Student: The target is Cys-tRNA(Pro)/Cys-tRNA(Cys) deacylase from Anaerolineae: MTKLKTRAIRELDTKGIPYRILRQAHRARNAQEAAAERGVALRQVVKTLLVKRPDGKHLIALVRGDQRLSLKKLARLVGVKKLEMAPHADVPRITGYQIGAVAPFGLRRSGLPVYVDDHILAEERVSTSAGRHDAGLELATEDLIRAVGGQVADITES

The starting nanobody, numbered sequentially, is: QVQLVESGGGLVQAGGSLRLSCAASGFTFRPLRMAWYRQAPGKEREWVAAIVVEPGETRYADSVKGRFTISRDNAKNTVYLQMNSLKPEDTAVYYCNVKAQDPYNILYSYWGQGTQVTVSA

Computed backbone of the complex, before any changes:
């Protein structure tokens, strides 16, 4: 078995956080395909989204695969007038991952504020990208939140 | 100092019902999630059910789905587990668990001391 190495996996290994690698038969283009390829429910998939503030700085939002980020709720929480999804060009530059393969671990830019949707806590175990389109990670929800250090709040559309 | 006090356990015949309560007090930080776990003698503790405090979404382990219902009383800061159609394999010590986050985003996990549920054949 070929050992998978990504910055995300390296961070989890360094922190001593248990995880499983979920290899995918083919590349996933969205959370629905990722869930099917990983053999998990869509509600267990966690999307890592890069968001841009009015001052040009970035933040990370973690939301369930079956939900959509509410930029309005997140802007209110952050205390700014509005937020926008980051332009596609920002994603690899800021995160070090390609669009559709962003892991919440091993981000190129350290210290980005992280906001975690509270619905993620409904699941005991969750799955994120491993930093590749053909691999995911599975880990305990508590471990995800602890590893990213993110603020838990209601940030999804109802 | 956070305190979780479970009650409502006991001995019941198979097919019967019990309602467990967990009274939570002493929280400095807002609870995010409340859950029930159980541990049978010689077994590892296993998750049973969870409720996210807002918006109240619930989840259940497959072994109890359709028989157990988790609910919450916001006014009393209490979580319940209604257990119907009980089976001998439900015999265990049932533990309440609460997760909360402080202003520095540290996630805390609190456990009660447990309440015994025994289901006789």
């Amino acid at each position: 078995m070929t050992k998978l190495k990504t910055r995300a996996i390296r961070e989890l290994d360094t922190k001593g956080i248990p995880y499983r690698i979920l290899r995918q038969a083919h590349r996933a283009r969205n959370a629905q395909e990722a869930a099917a390829e990983r053999g998990v429910a869509l509600r267990q998939v966690v999307k890592t989204l890069l968001v841009k503030r009015p001052d040009g700085k970035h933040l990370i939002a973690l939301v369930r695969g079956d939900q959509r980020l509410s930029l309005k709720k997140l802007a209110r929480l952050v205390g700014v007038k509005k937020l926008e999804m980051a332009p596609h060009a920002d994603v690899p530059r800021i995160t070090g991952y390609q669009i559709g393969a962003v892991a919440p671990f091993g981000l190129r830019r350290s210290g980005l504020p992280v906001y975690v949707d509270d619905h993620i806590l409904a699941e005991e175990r969750v799955s994120t990208s491993a930093g590749r389109h053909d691999a995911g990670l599975e880990l305990a929800t508590e471990d995800l939140i602890r590893a990213v250090g993110g603020q838990v709040a209601d940030i999804t559309e109802s | 100092q956070v305190q979780l006090v479970e009650s409502g356990g006991g001995l019941v015949q198979a097919g019967g019902s019990l309602r467990l309560s967990c009274a939570a007090s002493g929280f400095t930080f807002r609870p995010l999630r409340m859950a029930w776990y159980r541990q049978a003698p010689g077994k590892e503790r296993e998750w049973v059910a969870a409720i996210v405090v807002e918006p109240g979404e619930t989840r259940y382990a497959d072994s109890v789905k359709g028989r157990f219902t988790i609910s919450r009383d916001n006014a009393k800061n209490t979580v319940y587990l209604q257990m119907n159609s009980l089976k001998p394999e439900d015999t265990a010590v049932y533990y309440c668990n609460v997760k909360a986050q402080d202003p520095y985003n540290i996630l805390y996990s609190y456990w009660g001391q447990g309440t015994q549920v025994t289901v006789s054949a």

Tutor: All the structures and binding outcomes here are computer predictions, not measurements.

Student: The binder's Leu107, in CDR3, rests against Glu142 and Ile145 on a target helix. Does L107V leave predicted binding unchanged?

Tutor: No, it falls sharply, and no reliable pose emerges. Valine is shorter and branches near the backbone, so it may fail to reach the helix.

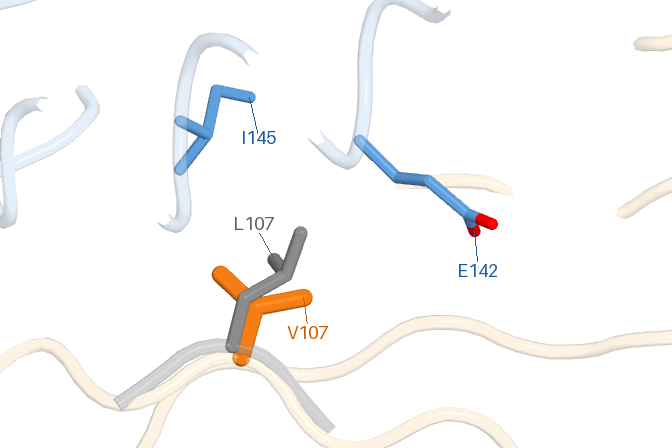
L107V beside target Glu142 and Ile145, with the old side chain gray, the new one orange and target residues blue. In every panel, a dashed line is a polar contact in that particular model; the text follows the consensus of the predictions, so the two can differ.

Student: Is L107K, at the same spot, a predicted upgrade or downgrade?

Tutor: A large downgrade. Lysine keeps touching target Ile145 and hydrogen-bonds to the backbone of Gly150, but the pose shifts. The binder's Gln101 loses its own bond to Gly150, and its Lys99 stops packing against target Glu142. Leucine's nonpolar shape seems to seat the loop better.

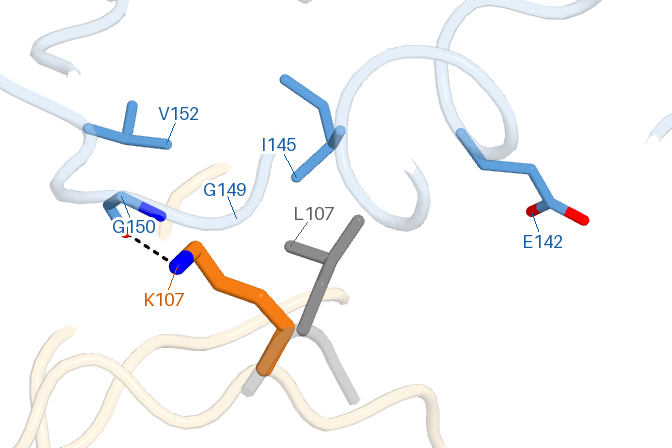
L107K with target Glu142, Ile145, Gly149, Gly150 and Val152.

Student: In CDR1, Leu32 contacts target Leu121 and Val152. In CDR2, Glu57 forms a salt bridge with target Arg64 and touches Ala122. Imagine L32I with E57Q: how would affinity compare?

Tutor: Predicted affinity is much lower, with no dependable pose. One mutation reshapes a hydrophobic contact and the other removes a charge, so either could be responsible.

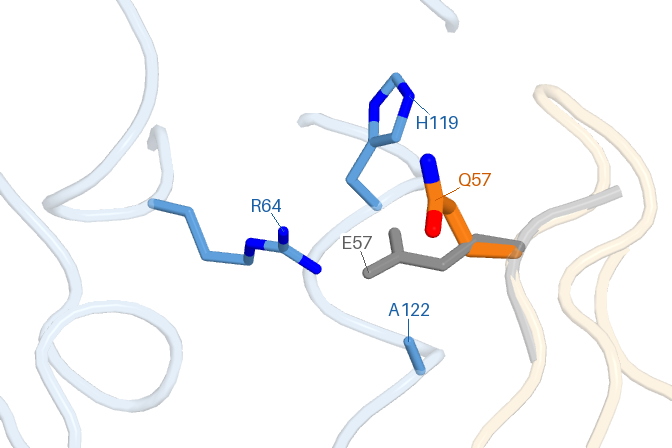
E57Q, laid onto the earlier pose, near target Arg64, His119 and Ala122.

Student: Pro31 in CDR1 has no lasting contact with the target. Does P31I leave binding unchanged?

Tutor: Yes, the prediction is about the same. The binder's Arg30 gains a hydrogen bond to the backbone of target Val152, but isoleucine makes no stable contact itself, which may explain the tolerance. The starting design remains the running best.

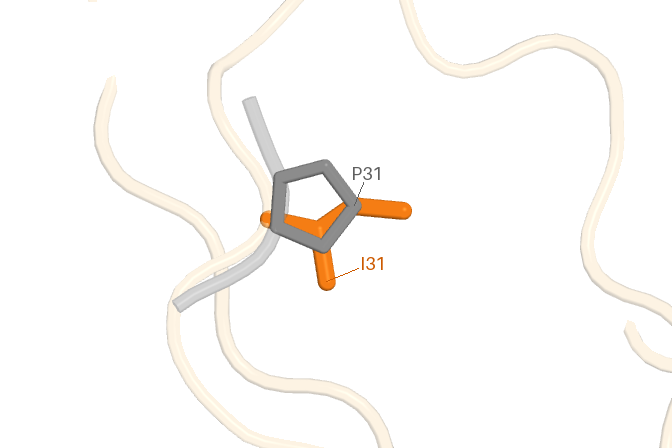
P31I, with no target residue close enough to draw.

Student: Asn105 in CDR3 lies against target Gly150 and Gln151. Is N105Q, together with L32E, an upgrade or a downgrade?

Tutor: A large predicted downgrade, without a trustworthy pose. Putting a charge against the target's nonpolar Leu121 and Val152 is plausibly costly, though the longer glutamine could also contribute.

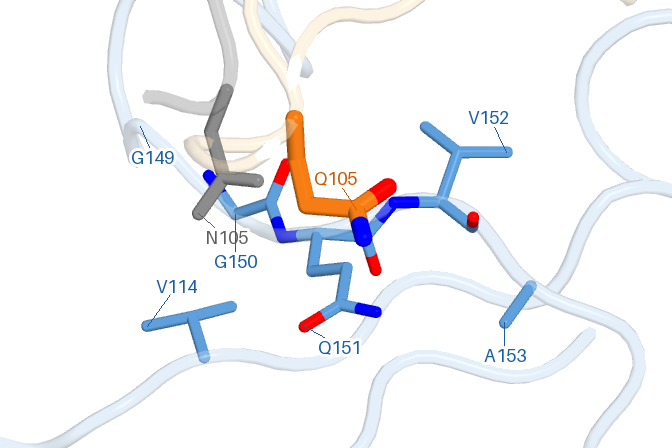
N105Q, laid onto the earlier pose, near target Gly149, Gly150, Gln151 and Val152.

Student: Lys99 in CDR3 packs against target Glu142 and forms a salt bridge with it. How would affinity compare with K99L?

Tutor: It is predicted to be higher, and this becomes the running best. Leucine keeps the packing without the salt bridge. The binder's Arg33 and Tyr37 also lose their polar links to target Glu124, and Arg33 its bond to the Leu121 backbone. Those losses don't explain a gain; perhaps leucine is cheaper to bury than lysine.

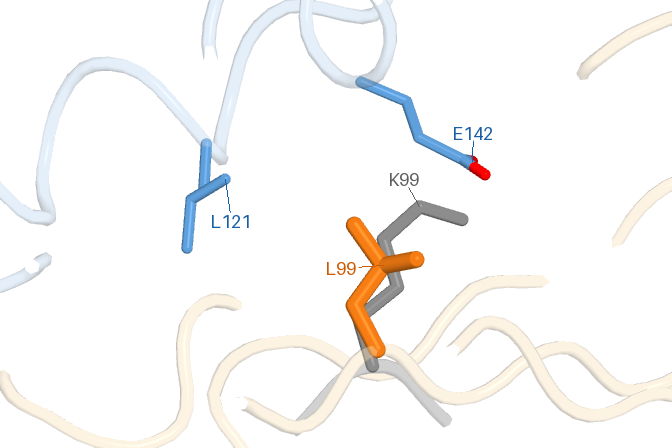
K99L with target Leu121 and Glu142.

Student: Ser109 in CDR3 only grazes target Glu142 and Arg146. Does S109R, combined with L32Y at the Leu121 and Val152 contact, leave binding unchanged?

Tutor: No, predicted binding drops steeply, and the pose cannot be trusted. Both side chains grow and may crowd the interface, but their effects can't be separated.

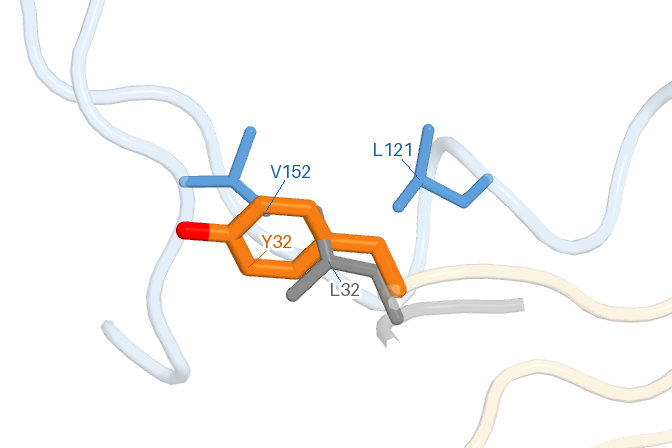
L32Y with target Leu121 and Val152.

Student: Is S109D, on its own, an upgrade or a downgrade?

Tutor: A predicted downgrade. Aspartate presses against target Glu142, bringing two negative charges together, and their repulsion probably contributes.

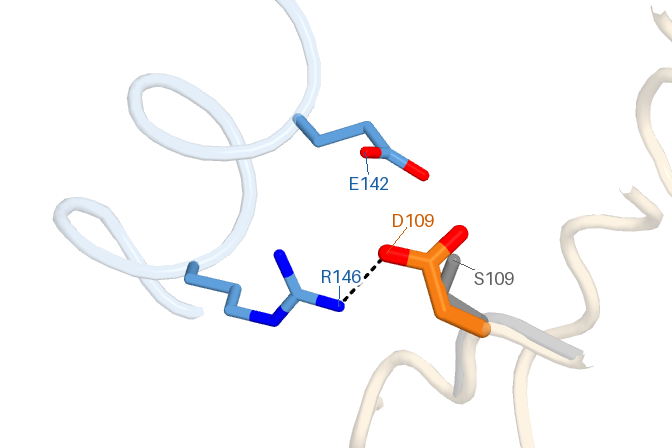
S109D with target Glu142 and Arg146.

Student: Suppose the only difference from the running best is L32S. What happens to affinity?

Tutor: The modelled affinity is much lower. Serine hardly reaches target Leu121 and loses Val152, while the binder's Leu107 loses a backbone hydrogen bond to target Arg146. This single mutation suggests that leucine's hydrophobic bridge between Leu121 and Val152 is a major anchor.

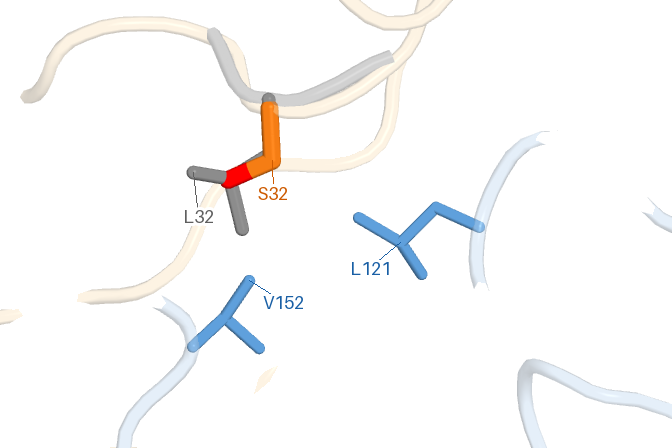
L32S with target Leu121 and Val152.

Student: Does S109W, replacing that lightly touching serine, leave predicted binding unchanged?

Tutor: No, it goes far down. Tryptophan hydrogen-bonds to target Glu142 and packs against it and Arg146. However, the binder's Leu99 and Leu107 both lose Glu142, with Leu99 now touching Leu121, and its Asn105 loses target Gly150. The large ring seems to make its contacts at its neighbors' expense.

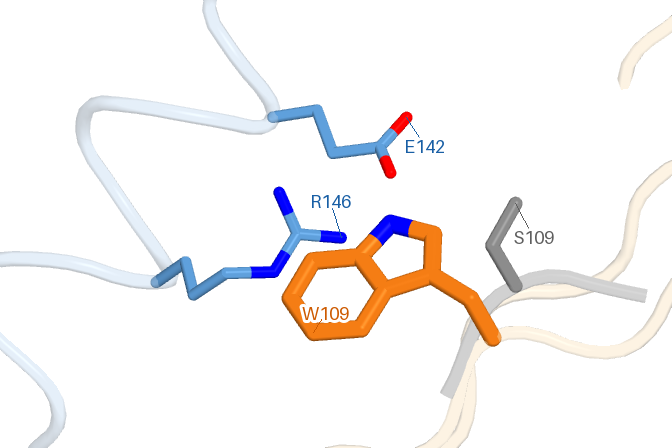
S109W with target Glu142 and Arg146.

Student: Glu54 in CDR2 just brushes target Asp118. Is E54D an upgrade or a downgrade?

Tutor: Neither; the prediction is a sideways move. Aspartate keeps both the negative charge and the marginal contact, so the running best stays.

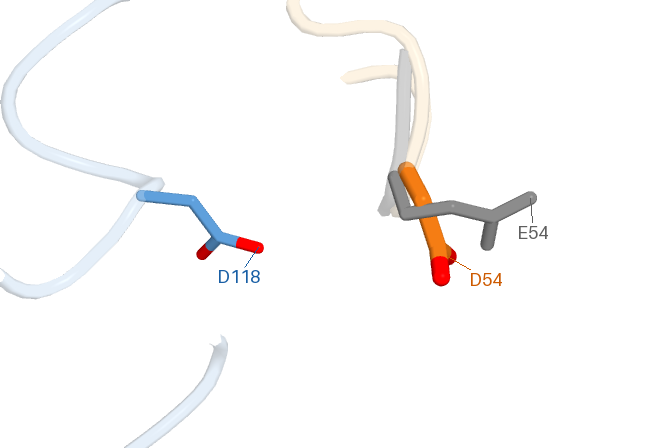
E54D with target Asp118.

Student: Imagine E54R there instead. How would affinity compare?

Tutor: Higher affinity is predicted, making this the running best. Arginine forms salt bridges with target Asp118 and Asp154 and packs against the latter. Its positive charge and reach likely suit this acidic pair, which neither acidic side chain engages well. The binder's Arg30 also bonds to the backbone of target Val152.

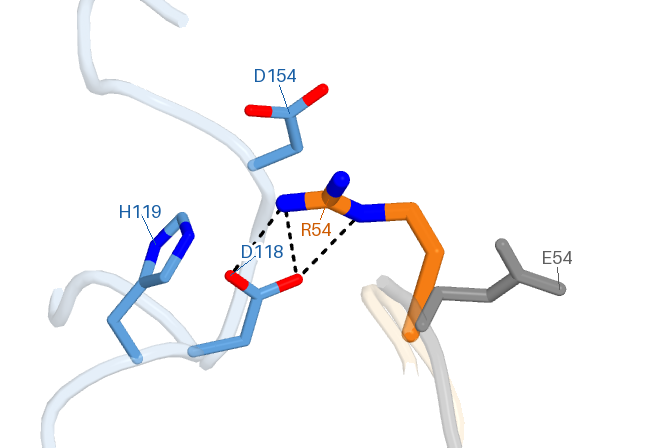
E54R with target Asp118, His119 and Asp154.

Student: Phe29 in CDR1 makes no persistent target contact, and Pro55 in CDR2 leans on target His119. Does F29A with P55N leave binding unchanged?

Tutor: No, predicted binding goes up, and both mutations join the running best. Asparagine hydrogen-bonds to His119, which proline's side chain cannot do, while Ala29 makes no regular contact. The new bond is a plausible reason, but either mutation could act through loop shape.

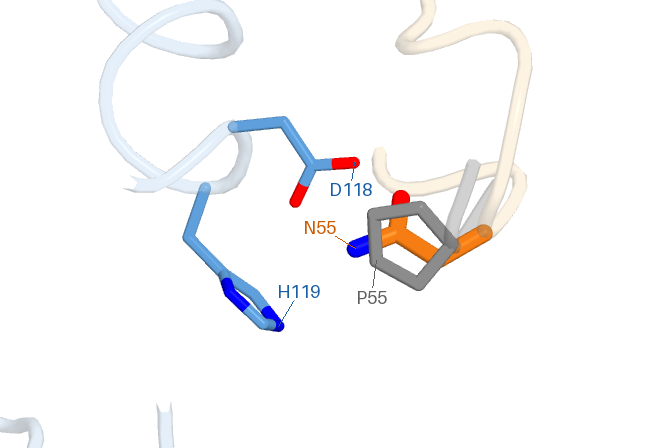
P55N with target Asp118 and His119.

Student: Back at Ser109, beside target Glu142 and Arg146, is S109N an upgrade or a downgrade?

Tutor: A downgrade in the prediction. Asparagine gains a hydrogen bond to Glu142, but the binder's Leu107 loses its backbone bond to Arg146. Even a neutral replacement fares worse, so the common problem may be that anything larger than serine disturbs the loop.

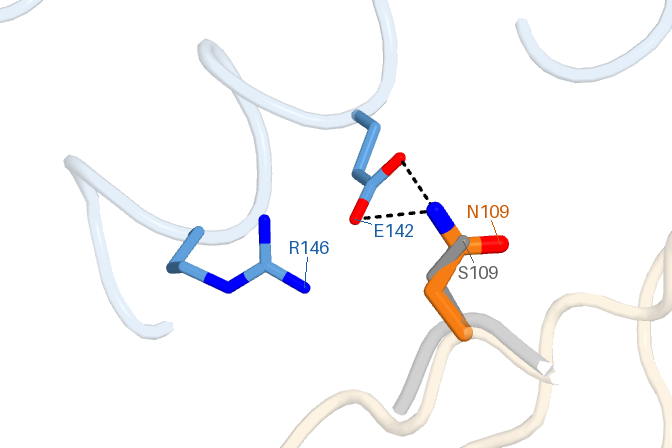
S109N with target Glu142 and Arg146.

Student: Consider L32V, facing target Leu121 and Val152, with N105D, facing target Gly150 and Gln151. How would affinity compare with the running best?

Tutor: It is expected to be lower. Both residues keep the same partners, so the contacts offer no clear explanation. Valine may fill the space less well, or aspartate's charge may be unwelcome.

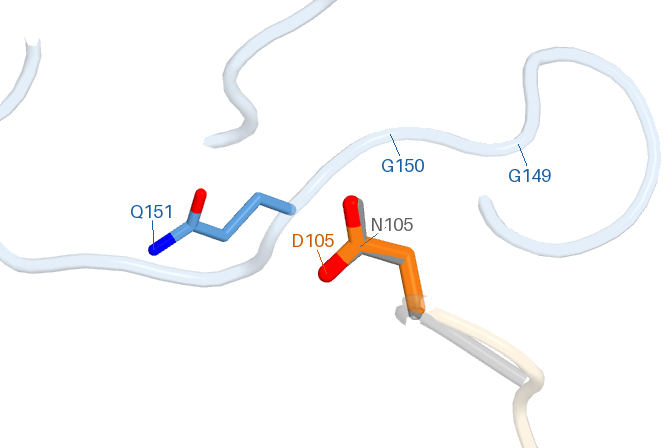
N105D with target Gly149, Gly150 and Gln151.

Student: Val52 in CDR2 sits against target Leu121 and Ala122. Does V52F leave binding unchanged?

Tutor: No, the computed binding falls a long way. Phenylalanine touches the same pair, and the binder's Arg54 gains a bond to target His119. But the binder's Arg33, Asn55 and Glu57 lose their links to target Leu121, His119 and Arg64 respectively, and its Arg59 nears the like-charged Arg64. The ring is probably too bulky for this spot.

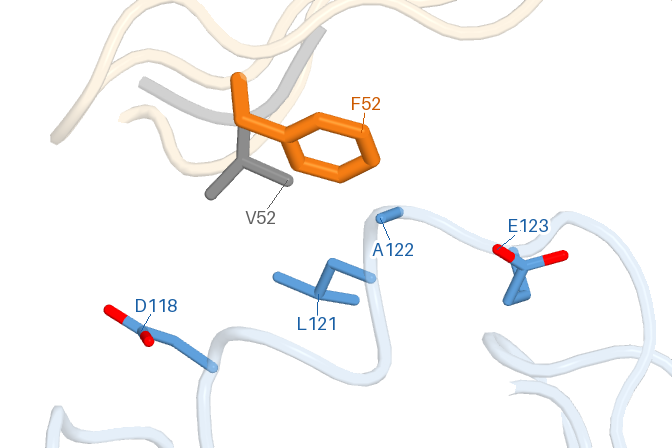
V52F with target Asp118, Leu121, Ala122 and Glu123.

Student: Is N105S, at the contact with target Gly150 and Gln151, an upgrade or a downgrade?

Tutor: Neither, as predicted binding holds about level. Serine only skims target Gly149, Gly150 and Gln151, suggesting that asparagine's packing adds little. The running best keeps Asn105.

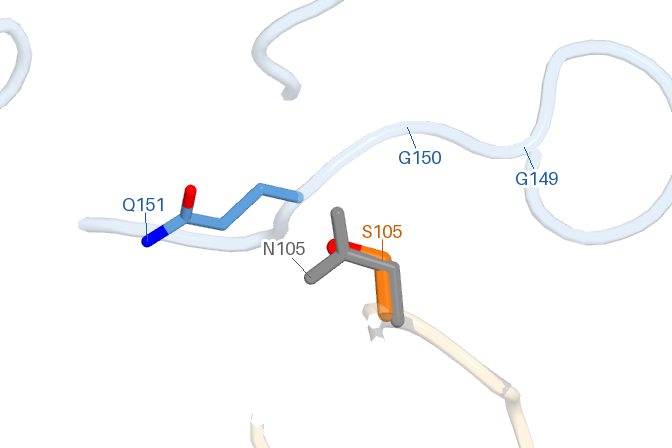
N105S with target Gly149, Gly150 and Gln151.

Student: Val52 touches target Leu121 and Ala122, while Leu107 touches target Glu142, Ile145 and Arg146 and has that backbone bond. Imagine V52I with L107F: how would affinity compare?

Tutor: Predicted affinity is lower. Isoleucine keeps valine's partners, whereas phenylalanine keeps Ile145 and reaches target Val152 but loses Glu142 and Arg146. New links from the binder's Arg33, Arg54 and Leu99 to target Glu142, His119 and Leu121 respectively apparently don't compensate. A weaker grip on the helix may be the cause, though V52I could share the blame.

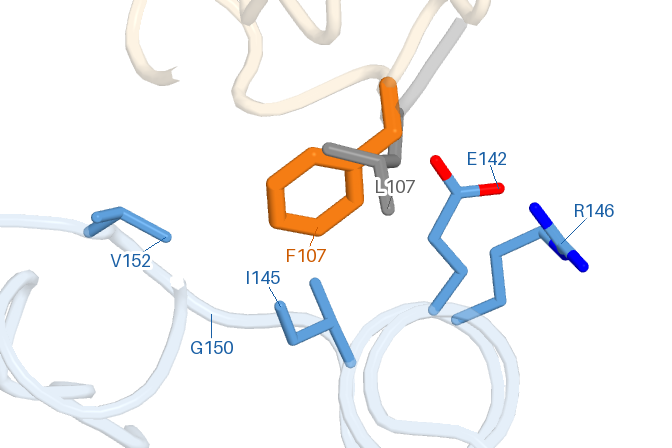
L107F with target Glu142, Ile145, Arg146, Gly150 and Val152.

Student: Which design is best overall?

Tutor: The one carrying K99L, E54R, F29A and P55N. It has a confidently modelled interface and is predicted to bind far better than the start: QVQLVESGGGLVQAGGSLRLSCAASGFTARPLRMAWYRQAPGKEREWVAAIVVRNGETRYADSVKGRFTISRDNAKNTVYLQMNSLKPEDTAVYYCNVLAQDPYNILYSYWGQGTQVTVSA

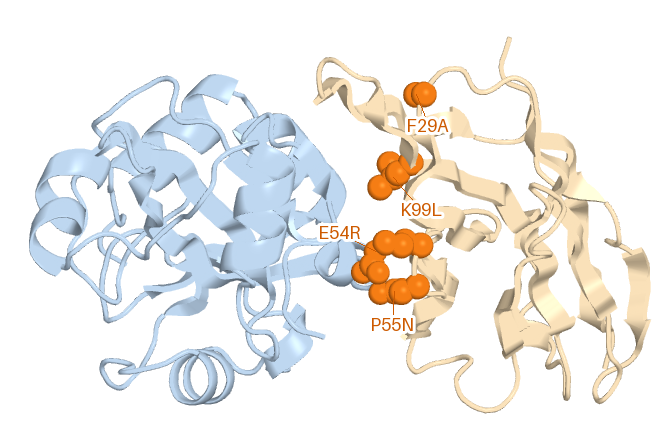
The final complex, with the target pale blue, the binder pale orange and side chains that differ from the start as orange spheres.

Student: What does this target want from a binder?

Tutor: The predictions favor leucine at binder position 32, bridging target Leu121 and Val152, and at 107, against the target helix bearing Glu142, Ile145 and Arg146. Every design replacing either fares worse, although several carry a second mutation. At 99, leucine is preferred to lysine despite the lost salt bridge.

In CDR2, they favor a compact valine at 52 and an arginine at 54 for target Asp118 and Asp154. Asparagine at 55 offers a hydrogen bond to target His119, though its benefit is seen only alongside F29A. The binder's Glu57 and Arg59 pair with target Arg64 and Glu123, and its Arg30 and Gln101 bond to the target's backbone, but none is tested alone.

Position 31 tolerates isoleucine, and 105 tolerates serine. The predictions argue against an aromatic ring at 52, a shorter or charged side chain at 107, a small polar one at 32, and enlarging Ser109, where new contacts come with repulsion or with losses among the neighbors.